The target is a bacterial glutathione S-transferase, and the binder is a small single-chain protein.

Target sequence: MSDLTLVIGNKAYSSWSLRPWLALKQAGLPFREILVPLRQPDTKERVLAHSPSGKVPCLLHGNRTIWDSLAICEYVAELDPAAGLWPDDAHARAVARSVSAEMHAGFAGLRGNMPMDLKADHPGEGRTPESEADIARVIALWTETRRRFGQNGPFLFGRFTIADAMFAPVVTRFTTYDVTVDETVRAYMDTVLALPAMRDWIAAAKAEEWVIAP

Starting binder sequence: GRDYSRYRFWYVNLQDPDGKDVPLGARFASLDEARAAARAVFDSVDDDELTAYVFPGDDDGTEPPVEEIRLRR

Every structure and every effect described here is computed by a prediction model, not measured, and may not reflect real binding.

The first round makes three mutations to the starting design, which serves as the current lead. In the binder's second strand, p.Ala26Ser replaces a residue that lightly touches target Ile212, Ala213 and Pro214. In the loops, p.Gly57Asp sits beside target Arg39, and p.Thr62Asp replaces a side chain resting on target Thr43. Computed binding goes down sharply, so the starting design stays the lead. Asp62 does form a salt bridge with target Lys55, but binder Phe9 loses its packing on target Asn113 and Pro115. The new charge pair evidently isn't enough, and the contacts don't show which mutation is responsible.

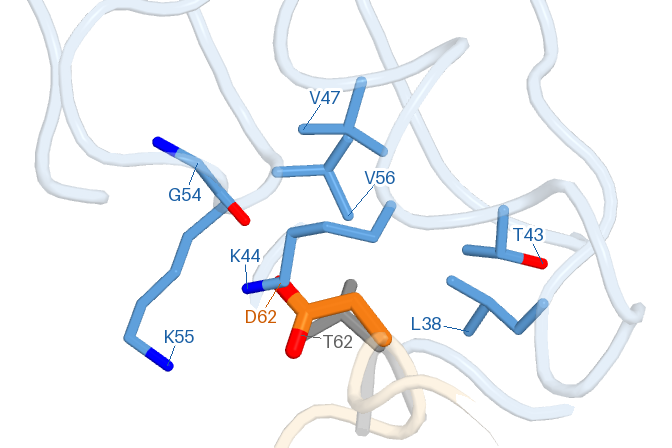
Close-up of p.Thr62Asp, with the old side chain in gray, the new one in orange and target residues including Thr43, Lys44 and Lys55 in blue. Throughout, dashed lines are the polar contacts of just the one model drawn; the discussion ignores those that don't recur across predictions.

The next round tests p.Arg8Thr, p.Tyr11Phe, p.Phe55Leu and p.Asp59Asn together on the starting design. Arg8 hydrogen-bonds to target Asn113; Tyr11 packs on target Arg39 and Ile212; Phe55 covers target Arg39, Gln40 and Pro41; and Asp59 hydrogen-bonds to target Trp16 and forms salt bridges with target Arg111 and Arg173. The combination scores below the current lead and is dropped. Phe11 keeps its packing, but Thr8 loses the target, Leu55 holds only Arg39, and Asn59 just grazes Arg39. One likely contributor is the loss of negative charge at position 59, since a neutral Asn cannot form a salt bridge with Arg111.

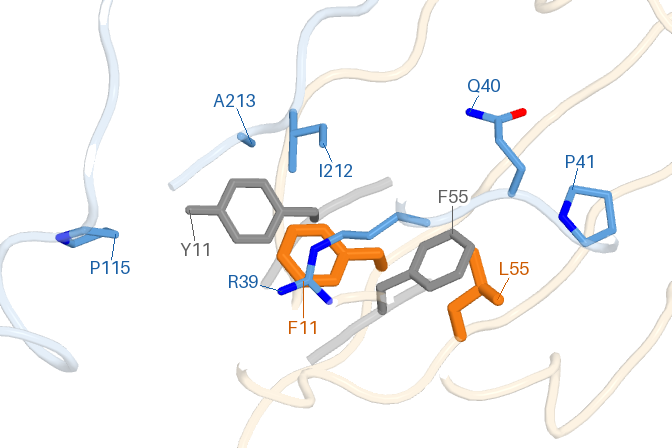
Close-up of p.Tyr11Phe and p.Phe55Leu beside target Arg39, Gln40, Pro41 and Ile212.

Four mutations follow on the same lead: p.Tyr11Trp, p.Asp21Leu, p.Arg27Val and p.Thr62Asp. Tyr11 packs on target Arg39 and Ile212, and Asp21 lies near target Gln40 and Trp210. Arg27, in the second strand, reaches target His122 and Tyr177 and forms a salt bridge with target Glu125, while Thr62 rests on target Thr43. This variant ranks far lower than the lead. The model does not settle on a reliable placement for it, so its new contacts can't be described. Val27 could not replace the salt bridge to Glu125, which may be part of the cost.

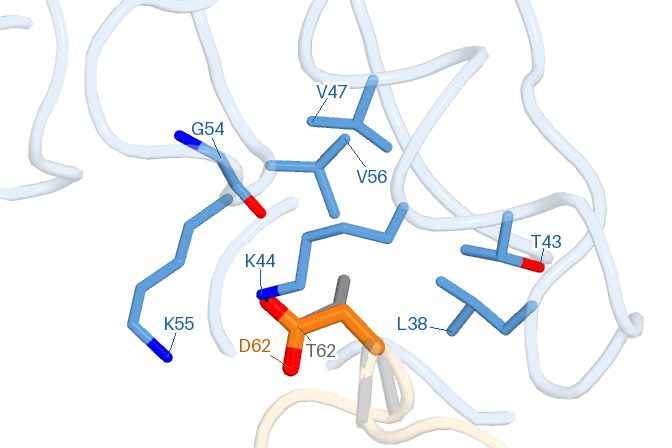
Close-up of p.Thr62Asp in the second combination to carry it, near target Thr43, Lys44, Gly54 and Lys55.

Now p.Arg8Tyr, p.Ala26Ile and p.Gly61Trp are tried on the starting design. Arg8 bonds to target Asn113, Ala26 lightly touches the target's 212–214 stretch, and Gly61 pairs with target Arg39, backbone to backbone. The modelled interface deteriorates, and the lead is unchanged. Tyr8 packs on target Gly109, Gly112 and Asn113, and Trp61 covers target Tyr13, Leu38, Arg39 and Pro115 while keeping the backbone bond. Ile26, however, loses its touch on the target. Added aromatic surface doesn't bring a predicted gain here, and the contacts don't fully explain why.

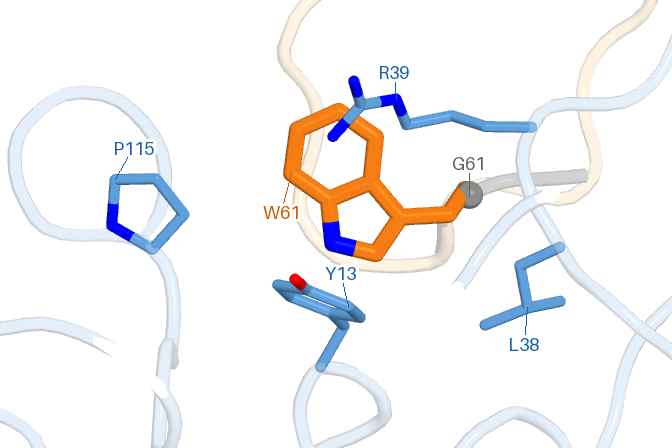
Close-up of p.Gly61Trp among target Tyr13, Leu38, Arg39 and Pro115.

A milder-looking set comes next: p.Asn13Gln, p.Leu24Phe and p.Ala26Gly. Asn13, on the first strand, hydrogen-bonds to target Gln40; Leu24 brushes target Pro214; Ala26 touches Ile212, Ala213 and Pro214. Together they are predicted to be tolerated, with computed binding about level, so they are not carried forward. Gln13 trades its hydrogen bond for light touches on target Arg39, Gln40, Val211 and Ile212; Phe24 shifts to Val211; and Gly26 keeps its neighbors. Small losses and replacements may roughly cancel.

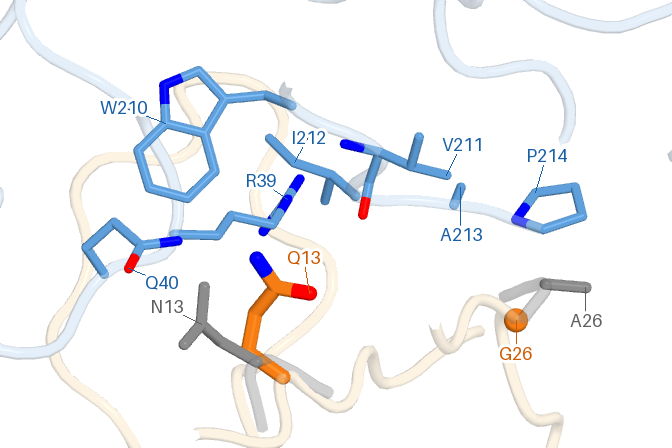
Close-up of p.Asn13Gln and p.Ala26Gly near target Arg39, Gln40, Ile212 and Ala213.

The starting design is still the lead when p.Arg8Asn, p.Asp21Tyr, p.Arg27Met and p.Thr62Phe are introduced. The old residues bond to target Asn113 (Arg8), lie near Gln40 and Trp210 (Asp21), form a salt bridge with Glu125 (Arg27) and pack on Thr43 (Thr62). The set is predicted to be strongly damaging. Its placement is too uncertain to read contacts from. Uncharged Met27 cannot form the salt bridge to Glu125, a plausible but unisolated reason.

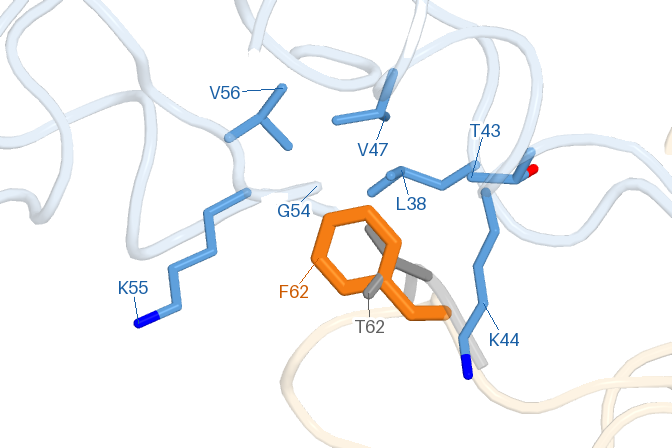
Close-up of p.Thr62Phe near target Leu38, Thr43, Val47 and Lys55.

This round combines p.Gly25Arg, p.Ala26Ser and p.Asp60Tyr. Gly25 and Ala26 only skim the target's 212–214 stretch, while Asp60 hydrogen-bonds to target Trp16 and forms a salt bridge with target Lys55. Computed binding goes up, and all three mutations are carried forward as the current lead. Arg25 packs on Pro214, Ser26 hydrogen-bonds to the backbone of Ile212 and Ala213, and Tyr60 packs on Trp16 and Lys55. An aromatic ring against Trp16 may repay the lost salt bridge, though the gain belongs to the set as a whole.

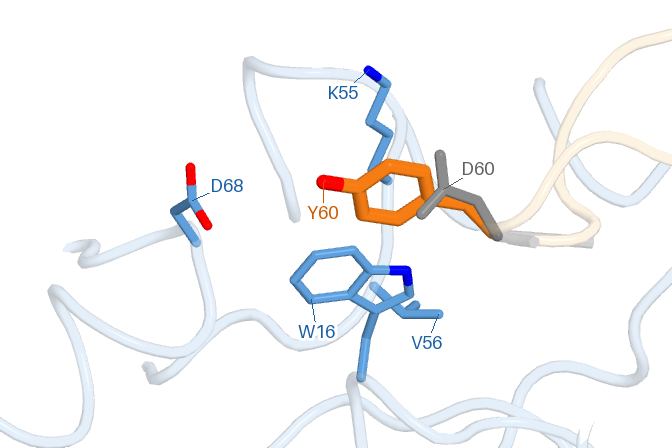
Close-up of p.Asp60Tyr beside target Trp16, Lys55, Val56 and Asp68.

A single mutation, p.Tyr53Arg, is then made to the new lead. Tyr53 sits on the third strand and packs on target Pro41. The change scores far below the lead and is discarded. Arg53 still packs on Pro41, but binder Gln15 loses its own packing there and Ser26 loses its packing on Ile212. The likely reason is that an aromatic ring suits a proline surface better than a flexible charged chain.

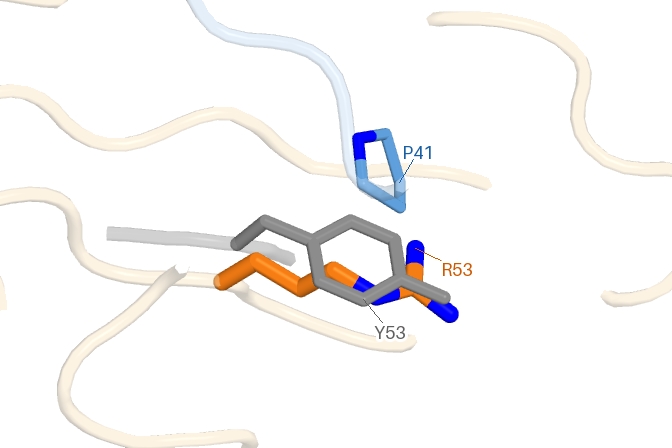
Close-up of p.Tyr53Arg at target Pro41.

Next come p.Pro23Ala, p.Glu33Ala, p.Pro64Glu and p.Pro65Tyr. Pro23 and Glu33 have no contact with the target; Pro64 grazes target Lys44, and Pro65 grazes target Pro41. The combination is predicted to be advantageous, and all four mutations join the current lead. Glu64 now packs on Lys44 and Tyr65 on Pro41, while the two alanines remain out of contact. Elsewhere, binder Leu24 gains packing on target Arg39 and Ile212. Glu beside Lys and Tyr beside Pro are sensible matches of charge and surface, but their separate shares are unknown.

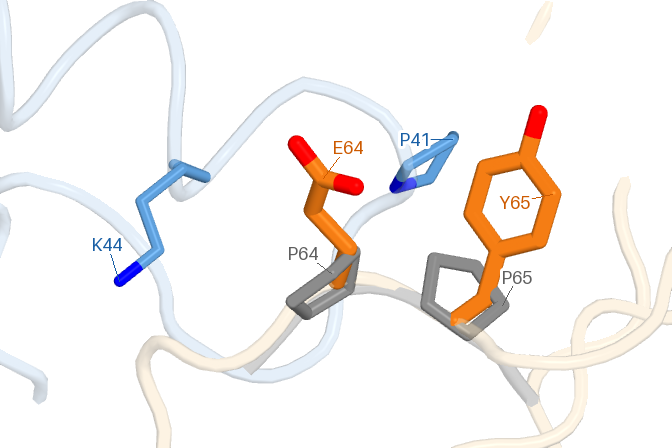
Close-up of p.Pro64Glu and p.Pro65Tyr at target Lys44 and Pro41.

On this lead, the mutations p.Phe9Ile, p.Asn13Ala, p.Asp59Asn and p.Glu63Gln are made together. Phe9 touches target Gly112 and Asn113; Asn13 hydrogen-bonds to Gln40 and the backbone of Arg39; Asp59 bonds to Trp16 and forms a salt bridge with Arg111; Glu63 forms one with Lys44. The modelled interface deteriorates severely, and the lead stands. No dependable placement emerges for the changed residues. Removing two negative charges that face Arg111 and Lys44 is a reasonable suspect.

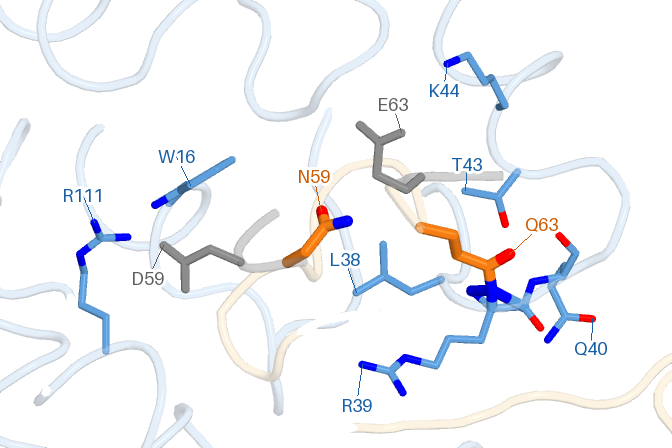
Close-up of p.Glu63Gln and p.Asp59Asn among target Trp16, Lys44 and Arg111.

Position 8 is now tested alone, with p.Arg8Ala. In the current lead, Arg8 makes only light contact with target Gly112 and Asn113. The mutation ranks lower, so Arg8 stays. Ala8 has no lasting contact with the target, and binder Asp58 loses its salt bridge with target Arg39, despite new contacts from Arg27 and Thr62. The short alanine side chain probably can't reach what Arg8 touched.

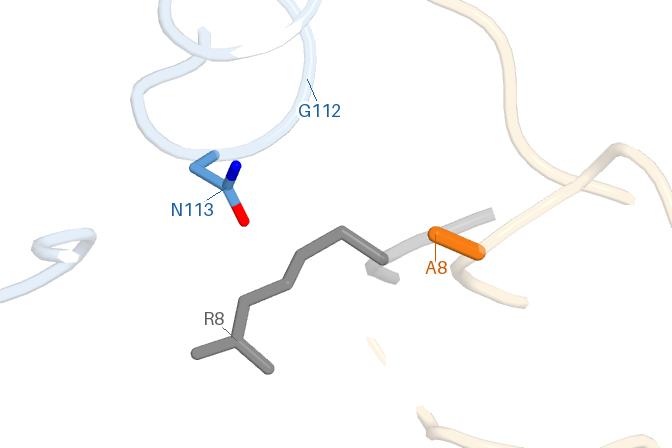
Close-up of p.Arg8Ala near target Gly112 and Asn113.

The following round joins p.Gln15Met, p.Ser26Val and p.Thr62Asp. Gln15 hydrogen-bonds to target Gln40 and packs on Pro41; Ser26 pairs with Ala213, backbone to backbone; Thr62 packs on Thr43 and Lys55 and hydrogen-bonds to the backbone of Gly54. Computed binding drops a long way, and nothing is kept. The predicted placement is again unreliable. Met15 could not replace the side-chain hydrogen bond to Gln40, which may contribute.

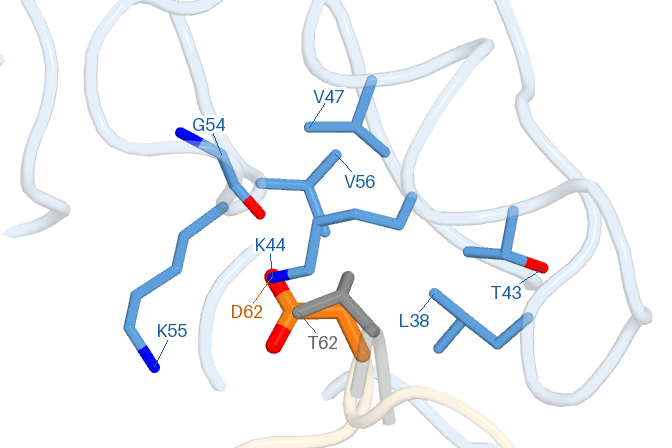
Close-up of p.Thr62Asp near target Thr43, Gly54 and Lys55, in the combination with p.Gln15Met and p.Ser26Val.

Another lone mutation, p.Asp58Lys, reverses the charge of a loop residue that forms a salt bridge with target Arg39 and also bonds to it through its backbone. It is predicted to be highly damaging, and Asp58 remains. Lys58 keeps the backbone bond but loses the salt bridge, even as binder Phe9, Asp21 and Leu24 gain contacts elsewhere. Placing one positive charge near another is the likely problem.

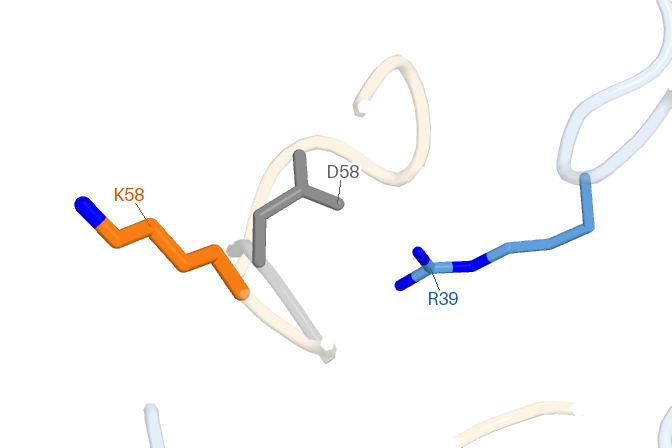
Close-up of p.Asp58Lys facing target Arg39.

One position earlier, p.Gly57Asp is tried by itself. Gly57 barely meets target Arg39. The mutation scores above the current lead and is carried forward. Asp57 forms a salt bridge with Arg39, and binder Arg25 gains hydrogen bonds to the backbone of Ala213 and Pro214, although Asp58 gives up its backbone bond. The opposite charges of Asp57 and Arg39 offer a natural explanation.

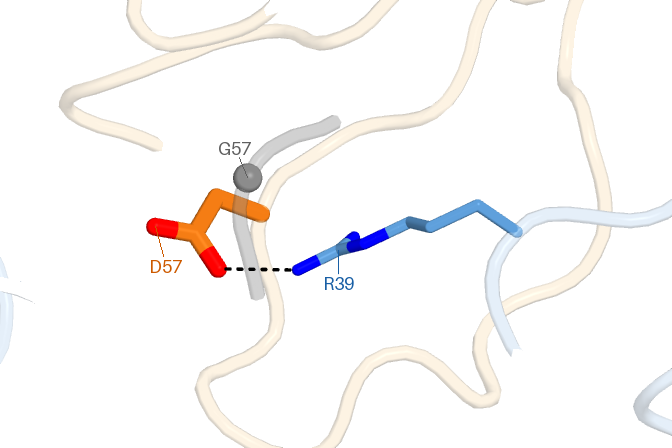
Close-up of p.Gly57Asp and target Arg39.

With that lead, p.Ser26Trp, p.Asp57Glu and p.Gly61Asp are combined. Ser26 bonds to the backbone of target Ala213 through both its side chain and its backbone, Asp57 holds Arg39 in a salt bridge, and Gly61 shares a backbone bond with Arg39. The trio ranks far below the lead and is set aside. Trp26 packs on Pro115 and Ile212, Glu57 retains its salt bridge, and Asp61 turns to Ser14, Leu38 and Val56, losing its bond to Arg39. The bulk of Trp26 may disturb its surroundings, since neighboring Leu24 and Arg25 also lose contacts.

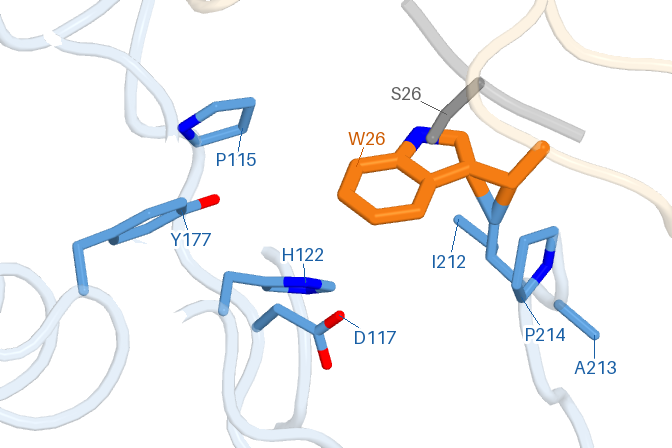
Close-up of p.Ser26Trp near target Pro115, Ile212, Ala213 and Pro214.

Then p.Phe9Lys, p.Asp59Gln and p.Gly61Trp are introduced. Phe9 packs on target Gly112 and Asn113, Asp59 hydrogen-bonds to Trp16 and forms a salt bridge with Arg111, and Gly61 keeps its backbone bond to Arg39. Computed binding falls heavily, leaving the lead in place. Lys9 and Gln59 are reduced to light touches, while Trp61 packs broadly on Tyr13, Leu38, Arg39 and Ile212. Neutral Gln59 cannot restore the salt bridge to Arg111, a likely part of the loss.

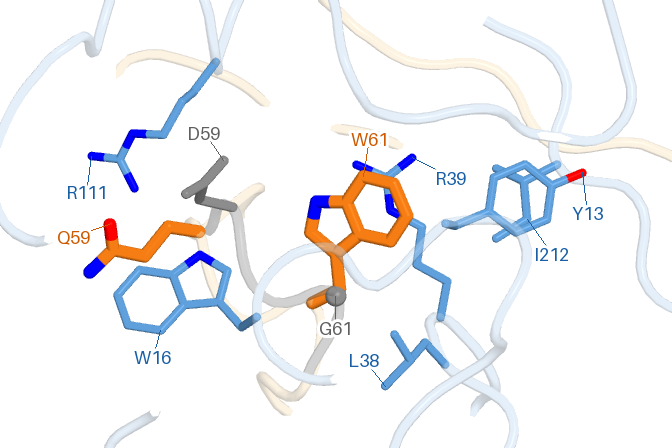
Close-up of p.Gly61Trp and p.Asp59Gln near target Tyr13, Trp16, Arg39 and Arg111.

The last round brings p.Asn13Asp, p.Asp21Phe, p.Leu24Arg and p.Asp57Glu. Asn13 hydrogen-bonds to the backbone of target Arg39, Asp21 bonds to Gln40, Leu24 packs on Arg39 and Ile212, and Asp57 forms a salt bridge with Arg39. The set is predicted to be severely damaging and is rejected. The model gives no trustworthy placement for the new side chains. Arg24 would bring positive charge toward Arg39, a possible cause that this combination cannot isolate.

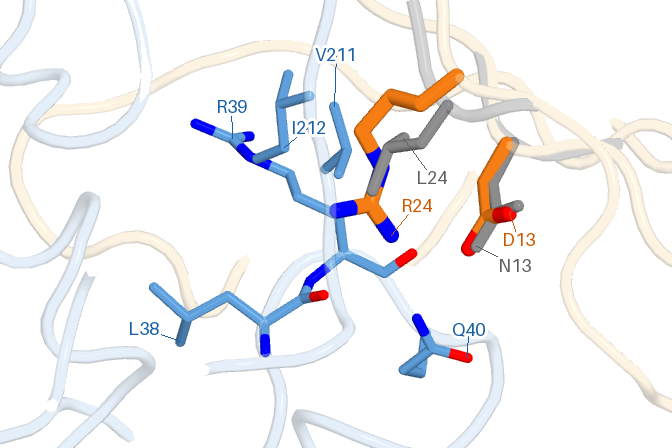
Close-up of p.Leu24Arg and p.Asn13Asp, laid onto the earlier design's pose, near target Arg39, Gln40 and Ile212.

The overall best is therefore the lead established by p.Gly57Asp, which also carries p.Gly25Arg, p.Ala26Ser, p.Asp60Tyr, p.Pro23Ala, p.Glu33Ala, p.Pro64Glu and p.Pro65Tyr. It ranks far above the starting design by prediction.

Final binder sequence: GRDYSRYRFWYVNLQDPDGKDVALRSRFASLDAARAAARAVFDSVDDDELTAYVFPDDDYGTEEYVEEIRLRR

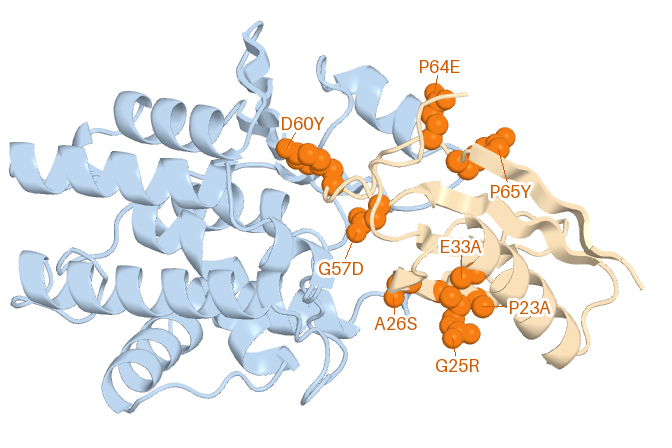
The whole final complex, with the target in pale blue, the binder in pale orange and the side chains that differ from the start as orange spheres.

For this target, the predictions favor negative charge facing its arginines. Asp57 and Asp58 serve Arg39, with the clearest support coming from mutations made alone. Asp59 faces Arg111, and every neutral replacement tried there sat in a losing combination. Position 53 favors an aromatic side chain against Pro41, and Arg8 is worth keeping even where its contact is light.

Other lessons are less certain because mutations came together. Tyr60 against Trp16 and Lys55, Glu64 beside Lys44 and Tyr65 on Pro41 all belong to improved sets. At position 26, a small side chain looks safest: Ser sits in the best design and Gly was tolerated in company, while Ile, Val and Trp appeared only in losing sets. Leu24 suits its place between Arg39 and Ile212, and Arg27 offers a positive charge to Glu125.

The predictions advise against placing positive charge at position 58 or swapping Tyr53 for Arg. They also urge caution about replacing Thr62 or Gly61, whose tested substitutions all appeared in losing combinations, even when they added contacts. More contact alone is not a reliable guide to better predicted binding.